# Tuning a minibinder against a flavodoxin-like protein

The target is a flavodoxin-like domain-containing protein, possibly represented here by just one domain.

Target sequence: MTDNKLNLLIIYTSKNGRTGSMVEPIRQGILEGGAGVAVRTVEEVLWDEMLAAQGIIVGTPVRFGGVDWQIKRLFDVTAYQDYPGPLSGKAGGVFTGGGRPGSGAELALLSMIHVLLNHGMVIQGNAHSSHYGPVALRESSPEEVESTCHAWGRHWAQLVRRLGRDELEQP

Starting binder, 63 residues: MSKFTVFEIGDIWEKVRAYLEAAGFEDTLVMVREGYAIVFSDKDGEFYVELDDENNPVKIILN

This is the structural model for those sequences.
């Protein structure tokens, strides 16, 4: 362990402007939470980058109550490449951009949470807001989305740092 | 270190699975590597598929 900063990974679809707009404030929150972070689209993320990350956040638009098919494929392929699951024990998280209230944003978040749990990842809920992950809707205030994403990224980085400290303190 | 994107692994995986199915293998687990794939099968044990420079399957290598 030659770098005392943890390496986190945000993966999102390249086709989404609203979901994409959430990435930078989340990244800034992670940096302020004391972790390093890389950003990749689903098409460009390398296998070794997923293995090396201590935590992985996915960003997806809402697609008919679920996630973008490319985000799901990413995790299907990952599951086939090693045994046992190579992502087990890593921190996981999800954020989404959607249309109107009631159009399935929380369903998309929860469906992705199930995928992350099936990969053995650690997910921390938020007791105060964004209980399942940040949401940006068409009519959302840009300032409120930015503030929410930043705070969430910081809290998420703190989880990853706690998990990484346990690894670093092993005898 | 893998040089593949995860999507490239998925594309190769699909080609190898189709190749094995056409050759009559069933219920295979495929792991993609550089230049080859590792295959596990309850019936045939562990074996390999050789890939060419374009990552197409070209040969099945049994024990």
């Amino acid at each position: 362990m030659t770098d005392n900063k943890l390496n986190l990974l945000i993966i999102y679809t390249s086709k989404n402007g609203r979901t994409g707009s959430m990435v930078e404030p989340i990244r800034q929150g992670i940096l302020e939470g004391g972790a390093g972070v890389a950003v990749r689209t689903v098409e460009e993320v390398l296998w070794d980058e997923m293995l090396a990350a201590q935590g992985i956040i996915v960003g997806t638009p809402v697609r008919f109550g679920g996630v973008d098919w490319q985000i799901k494929r990413l995790f299907d392929v990952t599951a086939y490449q090693d045994y046992p699951g190579p992502l087990s024990g890593k921190a996981g998280g999800v954020f989404t951009g959607g249309g109107r209230p009631g159009s399935g944003a929380e369903l998309a978040l929860l469906s992705m949470i199930h995928v992350l749990l099936n990969h053995g990842m650690v997910i921390q809920g938020n007791a105060h807001s964004s209980h399942y992950g940040p949401v940006a809707l068409r009519e959302s205030s840009p300032e409120e989305v930015e503030s929410t994403c930043h705070a969430w990224g910081r809290h998420w980085a703190q989880l990853v740092r706690r998990l990484g400290r346990d690894e670093l303190e092993q005898p | 270190m893998s040089k593949f994107t995860v999507f490239e692994i998925g594309d190769i995986w699909e080609k190898v699975r189709a190749y094995l199915e056409a050759a009559g293998f069933e219920d295979t687990l495929v792991m993609v590597r550089e230049g080859y794939a590792i295959v596990f099968s309850d019936k045939d044990g562990e074996f390999y598929v050789e890939l060419d420079d374009e990552n197409n399957p070209v040969k099945i290598i049994l024990n």

The target's site combines a stretch from Val42 to Met50, largely loop, with a helical surface running from Gln70 to Gln81 and the loop just beyond. The binder meets it with its N-terminal loop, first helix and first strand.

All structures and binding outcomes here are computed, not measured. Each design makes replacements in the baseline, meaning the best binder so far.

## 1. Phe4Tyr and Gly10Val

This design scores below the baseline. Loop residue Phe4 originally forms a backbone hydrogen bond with target Trp47, while helical Gly10 lies near target Arg73 and Val77. Valine might crowd that spot, but no reliable complex emerges, and either replacement could be responsible.

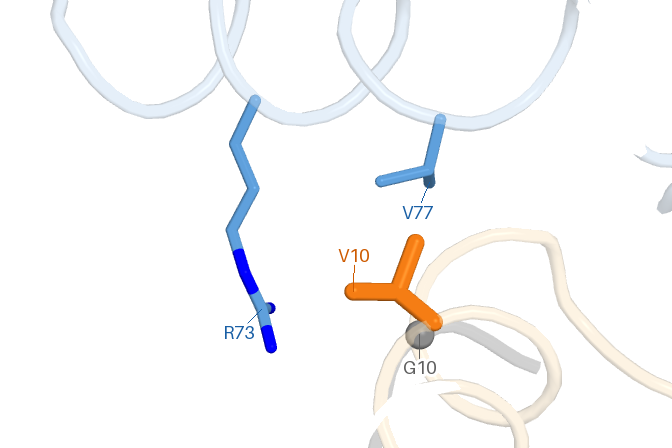
Gly10Val near target Arg73 and Val77, with the old side chain gray, the new orange and target residues blue, as in all close-ups. Here and below, any dashes link polar atoms that lie close in one sampled model; the text counts only contacts that most of the models share.

## 2. Ile9Leu

Predicted binding is essentially unchanged. In the binder's first helix, Ile9 rests against target Trp47, Val77 and Gln81; leucine keeps only Trp47. An equally large hydrophobic side chain that reaches the tryptophan seems sufficient. Ile9 stays.

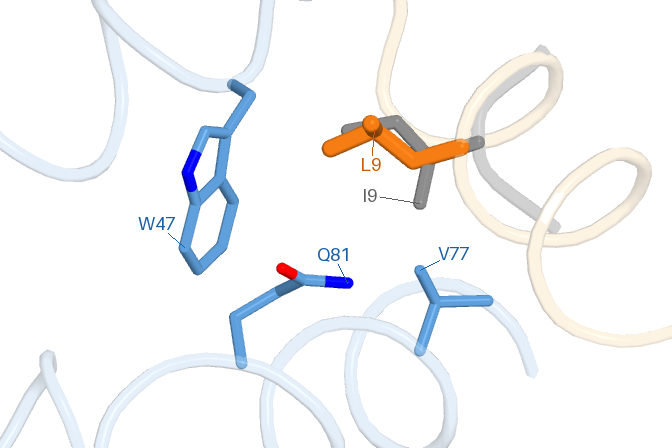
Ile9Leu beside target Trp47, Val77 and Gln81.

## 3. Phe4Glu and Ile9Gln

The pair is expected to reduce affinity sharply, and the binder cannot be placed with confidence. Both replacements put polar groups where hydrophobic residues adjoin target Trp47. That plausibly weakens a nonpolar patch, though their separate effects are unknown.

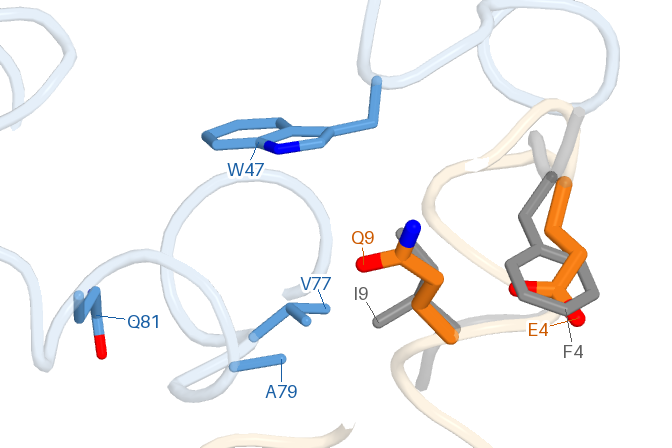
Ile9Gln and Phe4Glu with target Trp47, Val77, Ala79 and Gln81.

## 4. Lys3Val and Thr5Ser

These loop replacements are predicted to impair binding. In the baseline, Lys3 grazes target Leu46 and Thr5 leans on target Glu44. Serine lacks threonine's methyl group and valine removes a charge, but the modelled complex is too uncertain to show which matters.

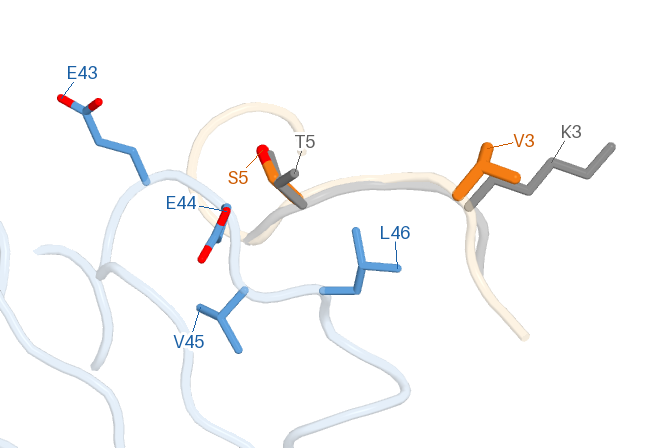
Thr5Ser and Lys3Val along target Glu43, Glu44, Val45 and Leu46.

## 5. Phe7Leu

The design scores level with the baseline and is set aside. Helical Phe7 contacts target Val42, Glu43, Gln70 and Arg73. Leucine meets Glu43, Arg73 and Leu74, while the binder's Gly10 gains a backbone hydrogen bond to Arg73. An aromatic ring appears dispensable here.

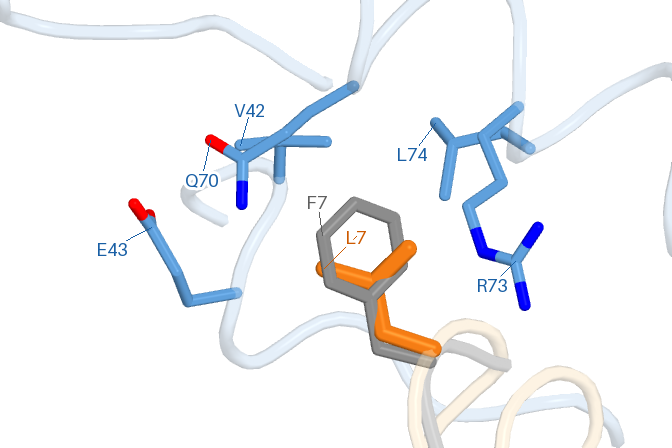
Phe7Leu among target Val42, Glu43, Gln70, Arg73 and Leu74.

## 6. Trp13Met

This replacement is predicted to stabilize the complex, and it enters the baseline. From the first helix, tryptophan lies against target Tyr80, whereas methionine reaches Val77 as well. On the binder's strand, Leu29 now contacts Tyr80 and Val30 makes a backbone hydrogen bond to target Gln81. The slimmer, flexible side chain may let both helix and strand settle closer.

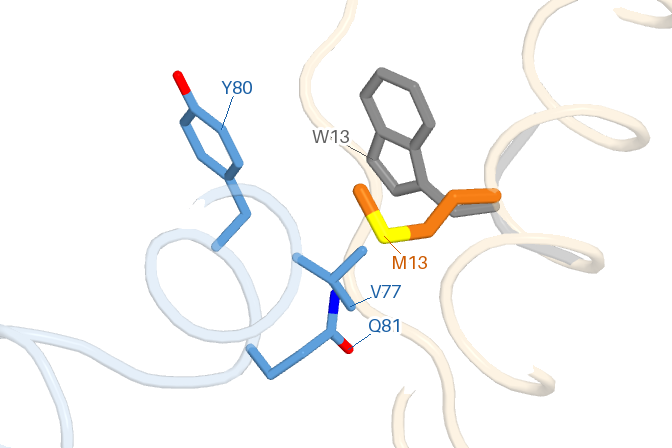
Trp13Met facing target Val77, Tyr80 and Gln81.

## 7. Thr5Ser and Arg33Gln

Together these are expected to reduce affinity. Ser5 only brushes the target loop, losing threonine's contact with Glu44, and strand position 33 stays marginal to target Gln81. The binder's Val30 loses its hydrogen bond, although Ser2 gains one to target Asp48. Both designs containing Ser5 have fallen back, which suggests threonine is useful without isolating it.

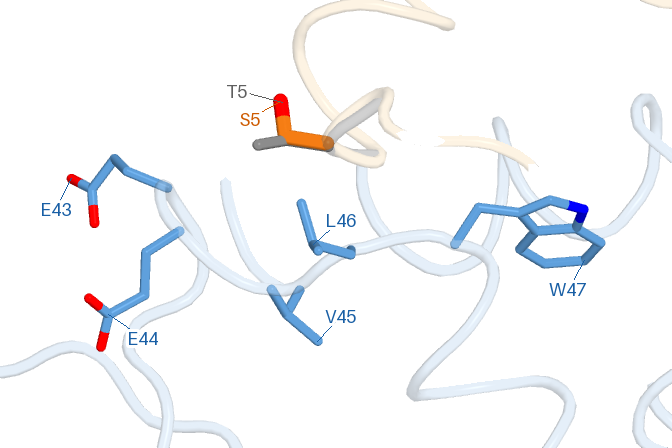
Thr5Ser beside the target stretch from Glu43 to Trp47.

## 8. Met31Ser and Arg33Tyr

This design scores above the baseline and takes its place. Both strand positions previously made only glancing contact. Now Ser31 hydrogen-bonds to target Gln81 and the backbone of Asp82, and Tyr33 bonds to Asp82 too. The binder's Leu29 also reaches target Tyr83, though Val30 loses its bond. Hydroxyl groups seem to suit this polar edge, but the credit cannot be divided.

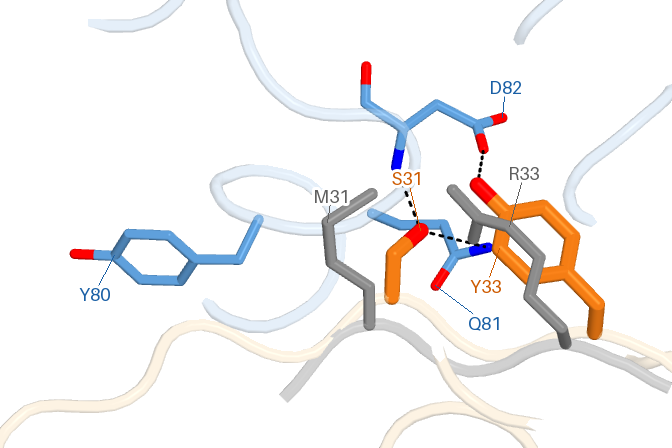
Met31Ser and Arg33Tyr near target Tyr80, Gln81 and Asp82.

## 9. Asp11Glu and Ser31Met

The combination is predicted to destabilize the complex. Helical Asp11 forms a salt bridge with target Arg73, which the longer glutamate scarcely contacts despite having the same charge. Met31 lies against target Asp82 without serine's hydrogen bonds, and the binder's Thr5 slips off target Glu44. Either polar loss could account for the decline.

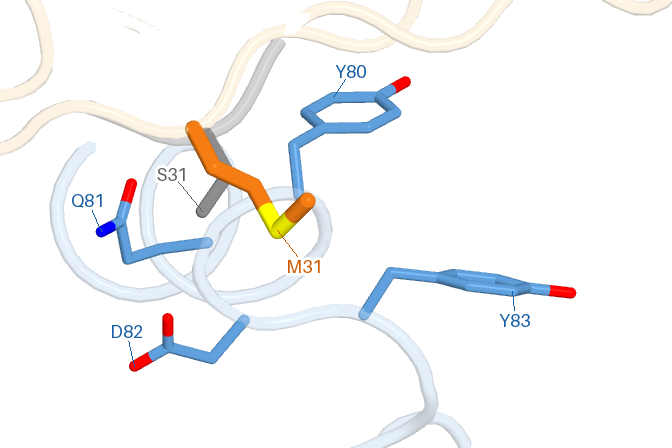
Ser31Met beside target Tyr80, Gln81, Asp82 and Tyr83.

## 10. Phe7Leu and Tyr33Arg

Binding is predicted to improve, so both replacements carry forward. Leu7 keeps most of phenylalanine's neighbors, and the binder's Gly10 again bonds to target Arg73. Binder residues Met1 and Ser2 pick up target Trp47 and Asp48. However, the hydrogen bonds seen for Tyr33 and Ser31 disappear. Since Phe7Leu alone was neutral earlier, the contacts do not clearly explain this gain.

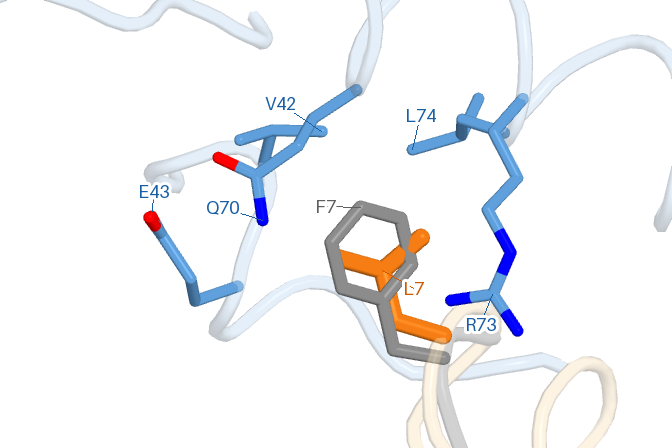
Phe7Leu among target Val42, Glu43, Gln70, Arg73 and Leu74.

## 11. Leu29Gln

Expected affinity stays about the same, and Leu29 is retained. On the strand, leucine nestles against target Tyr80 and Tyr83, while glutamine instead hydrogen-bonds to the Tyr80 backbone. The binder's Met1 also leaves target Trp47. The new polar bond may roughly offset the lost packing.

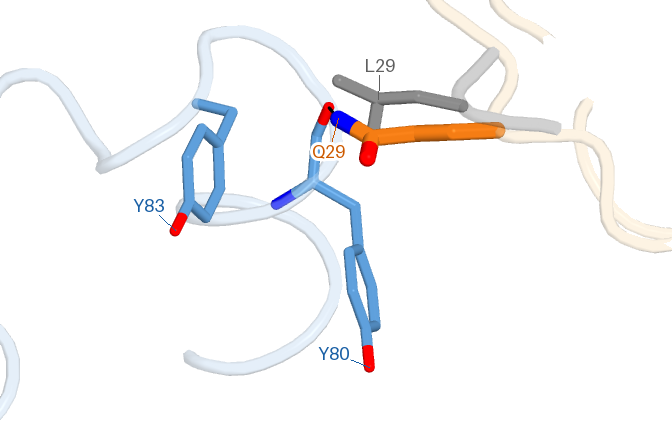
Leu29Gln next to target Tyr80 and Tyr83.

## 12. Asp11Glu and Val32Glu

This design scores far below the baseline and yields no dependable binding arrangement. Beforehand, Asp11 pairs with target Arg73, and the Val32 backbone bonds to target Gln81. Glu11 lost that salt bridge in design 9, and a charge at 32 might disturb the strand, so both are suspects.

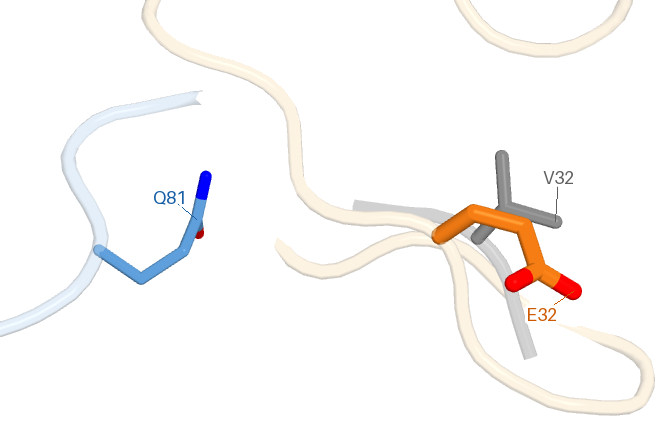
Val32Glu near target Gln81.

## 13. Glu14Asp and Phe40Lys

The pair is expected to enhance affinity and becomes the baseline. Helical Asp14 preserves glutamate's salt bridge to target Arg73, perhaps with less flexibility to give up. Position 40, on the second strand, has no consistent target contact as either residue, and the binder's Ser2 loses target Asp48. The source of the gain remains unclear.

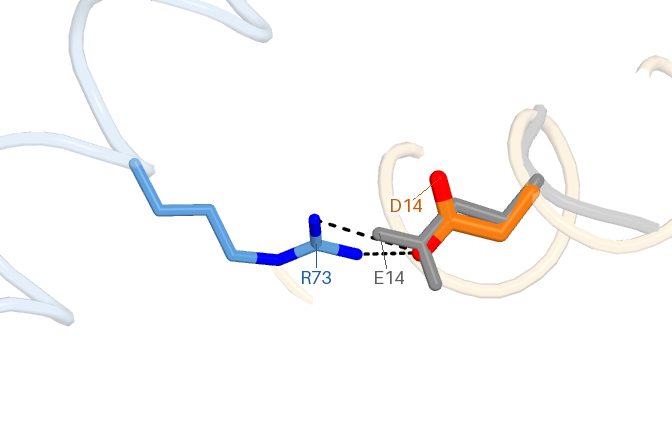
Glu14Asp beside target Arg73.

## 14. Arg17Asn and Arg33Glu

A large loss of binding is predicted. Helical Arg17 only skims target Tyr80, and asparagine makes no steady contact. On the strand, Glu33 places a negative charge close to target Asp82. Repulsion is a likely contributor, as may be removing two positive charges near an acidic surface.

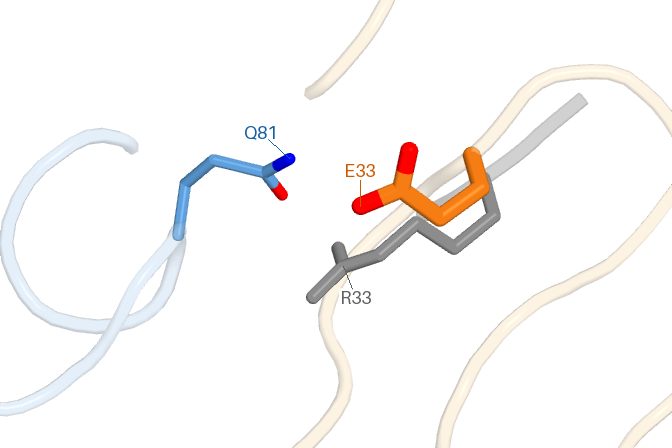
Arg33Glu near target Gln81.

## 15. Leu7Ala and Ile9Arg

These helix replacements are predicted to destabilize the complex severely, leaving the binder's position unresolved. Alanine is probably too short to cover Leu7's patch around target Val42 and Glu43. Arginine brings charge to the nonpolar spot by target Trp47 and Val77. Either could be costly.

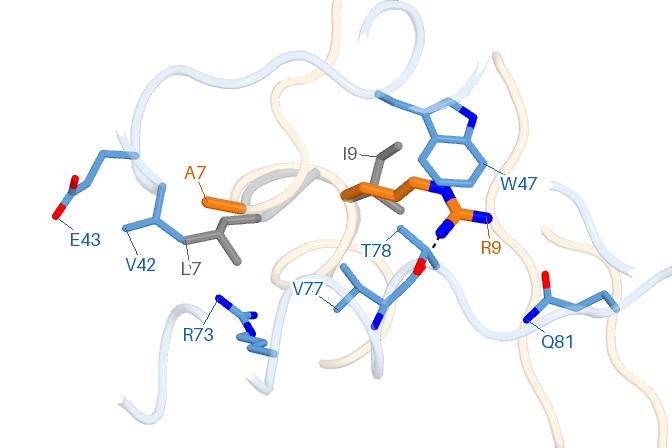
Ile9Arg and Leu7Ala with target Val42, Glu43, Trp47, Arg73, Val77, Thr78 and Gln81.

## 16. Lys3Ile and Thr5Val

The design falls far below the baseline, with no trustworthy model of the complex. Lys3 and Thr5 touch the target loop only lightly, so lost contacts explain little. Making both hydrophobic may alter the binder's loop or suit target Glu43 and Glu44 poorly.

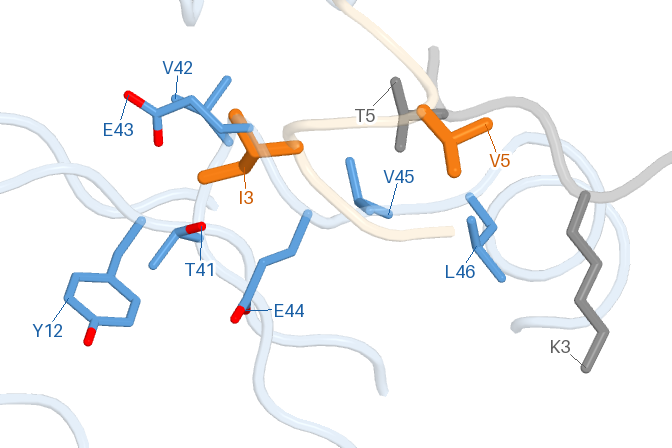
Thr5Val and Lys3Ile, laid onto the earlier design's pose, with target Tyr12 and Thr41 through Leu46.

## 17. Phe4Ala and Val6Ile

Affinity is expected to drop steeply. Ala4 and helical Ile6 preserve the backbone hydrogen bonds to target Trp47 and Val45, respectively. Isoleucine even extends valine's packing to Val45, Leu46 and Met50, although the binder's Ser31 loses its bond to the target Gln81 backbone. More contact need not mean better fit: Ile6 may crowd the site, or the Phe4 ring may support the loop.

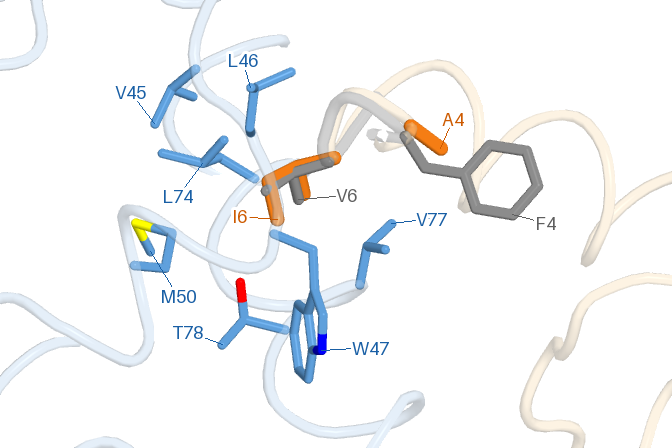
Val6Ile and Phe4Ala with target Val45, Leu46, Trp47, Met50, Leu74, Val77 and Thr78.

## 18. Ile9Val

This replacement is predicted to impair binding. Valine keeps target Val77 and Gln81 but no longer reaches Trp47, and a new salt bridge from binder Arg33 to target Asp82 does not rescue it. Leucine kept Trp47 and was neutral, so reaching that ring appears to be this position's main job.

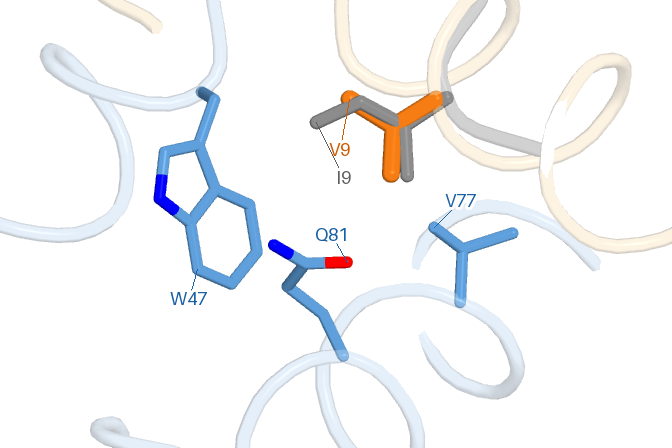
Ile9Val beside target Trp47, Val77 and Gln81.

## The resulting binder

The best binder is design 13, which scores far above the start and has a confidently predicted interface. It carries Phe7Leu, Trp13Met, Glu14Asp, Met31Ser and Phe40Lys.

Final sequence: MSKFTVLEIGDIMDKVRAYLEAAGFEDTLVSVREGYAIVKSDKDGEFYVELDDENNPVKIILN

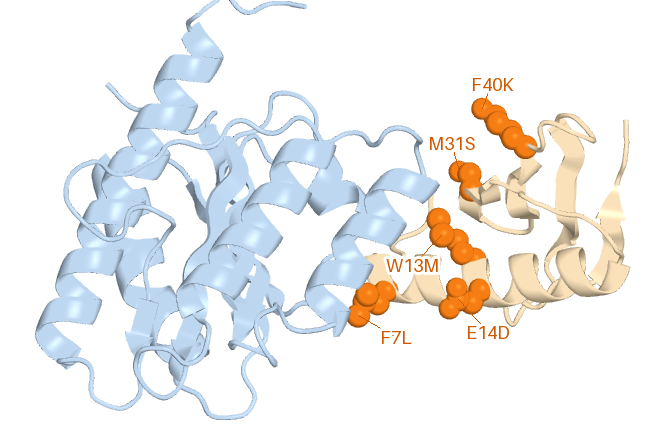
The whole final complex, with the target pale blue, the binder pale orange and side chains that differ from the start as orange spheres.

## What this target wants

The predictions favor a hydrophobic helix face against target Trp47, Leu74, Val77 and Tyr80. On the binder, that means valine at 6, isoleucine or leucine at 9, and methionine over tryptophan at 13. Leucine or phenylalanine at 7 covers the neighboring patch. Around target Arg73, the favored arrangement is Gly10 with salt bridges from Asp11 and Asp14.

Backbone hydrogen bonds hold the edges: binder residues 4 and 6 pair with target Trp47 and Val45, and residue 32 with Gln81. Serine suits position 31, while 29 accepts leucine or glutamine.

The models argue against shortening residue 9. With less certainty, because these replacements came in pairs, they also disfavor polar residues at 9, alanine at 7, valine at 10, isoleucine at 6, glutamate at 11, 32 or 33, and changes to the Lys3–Phe4–Thr5 loop.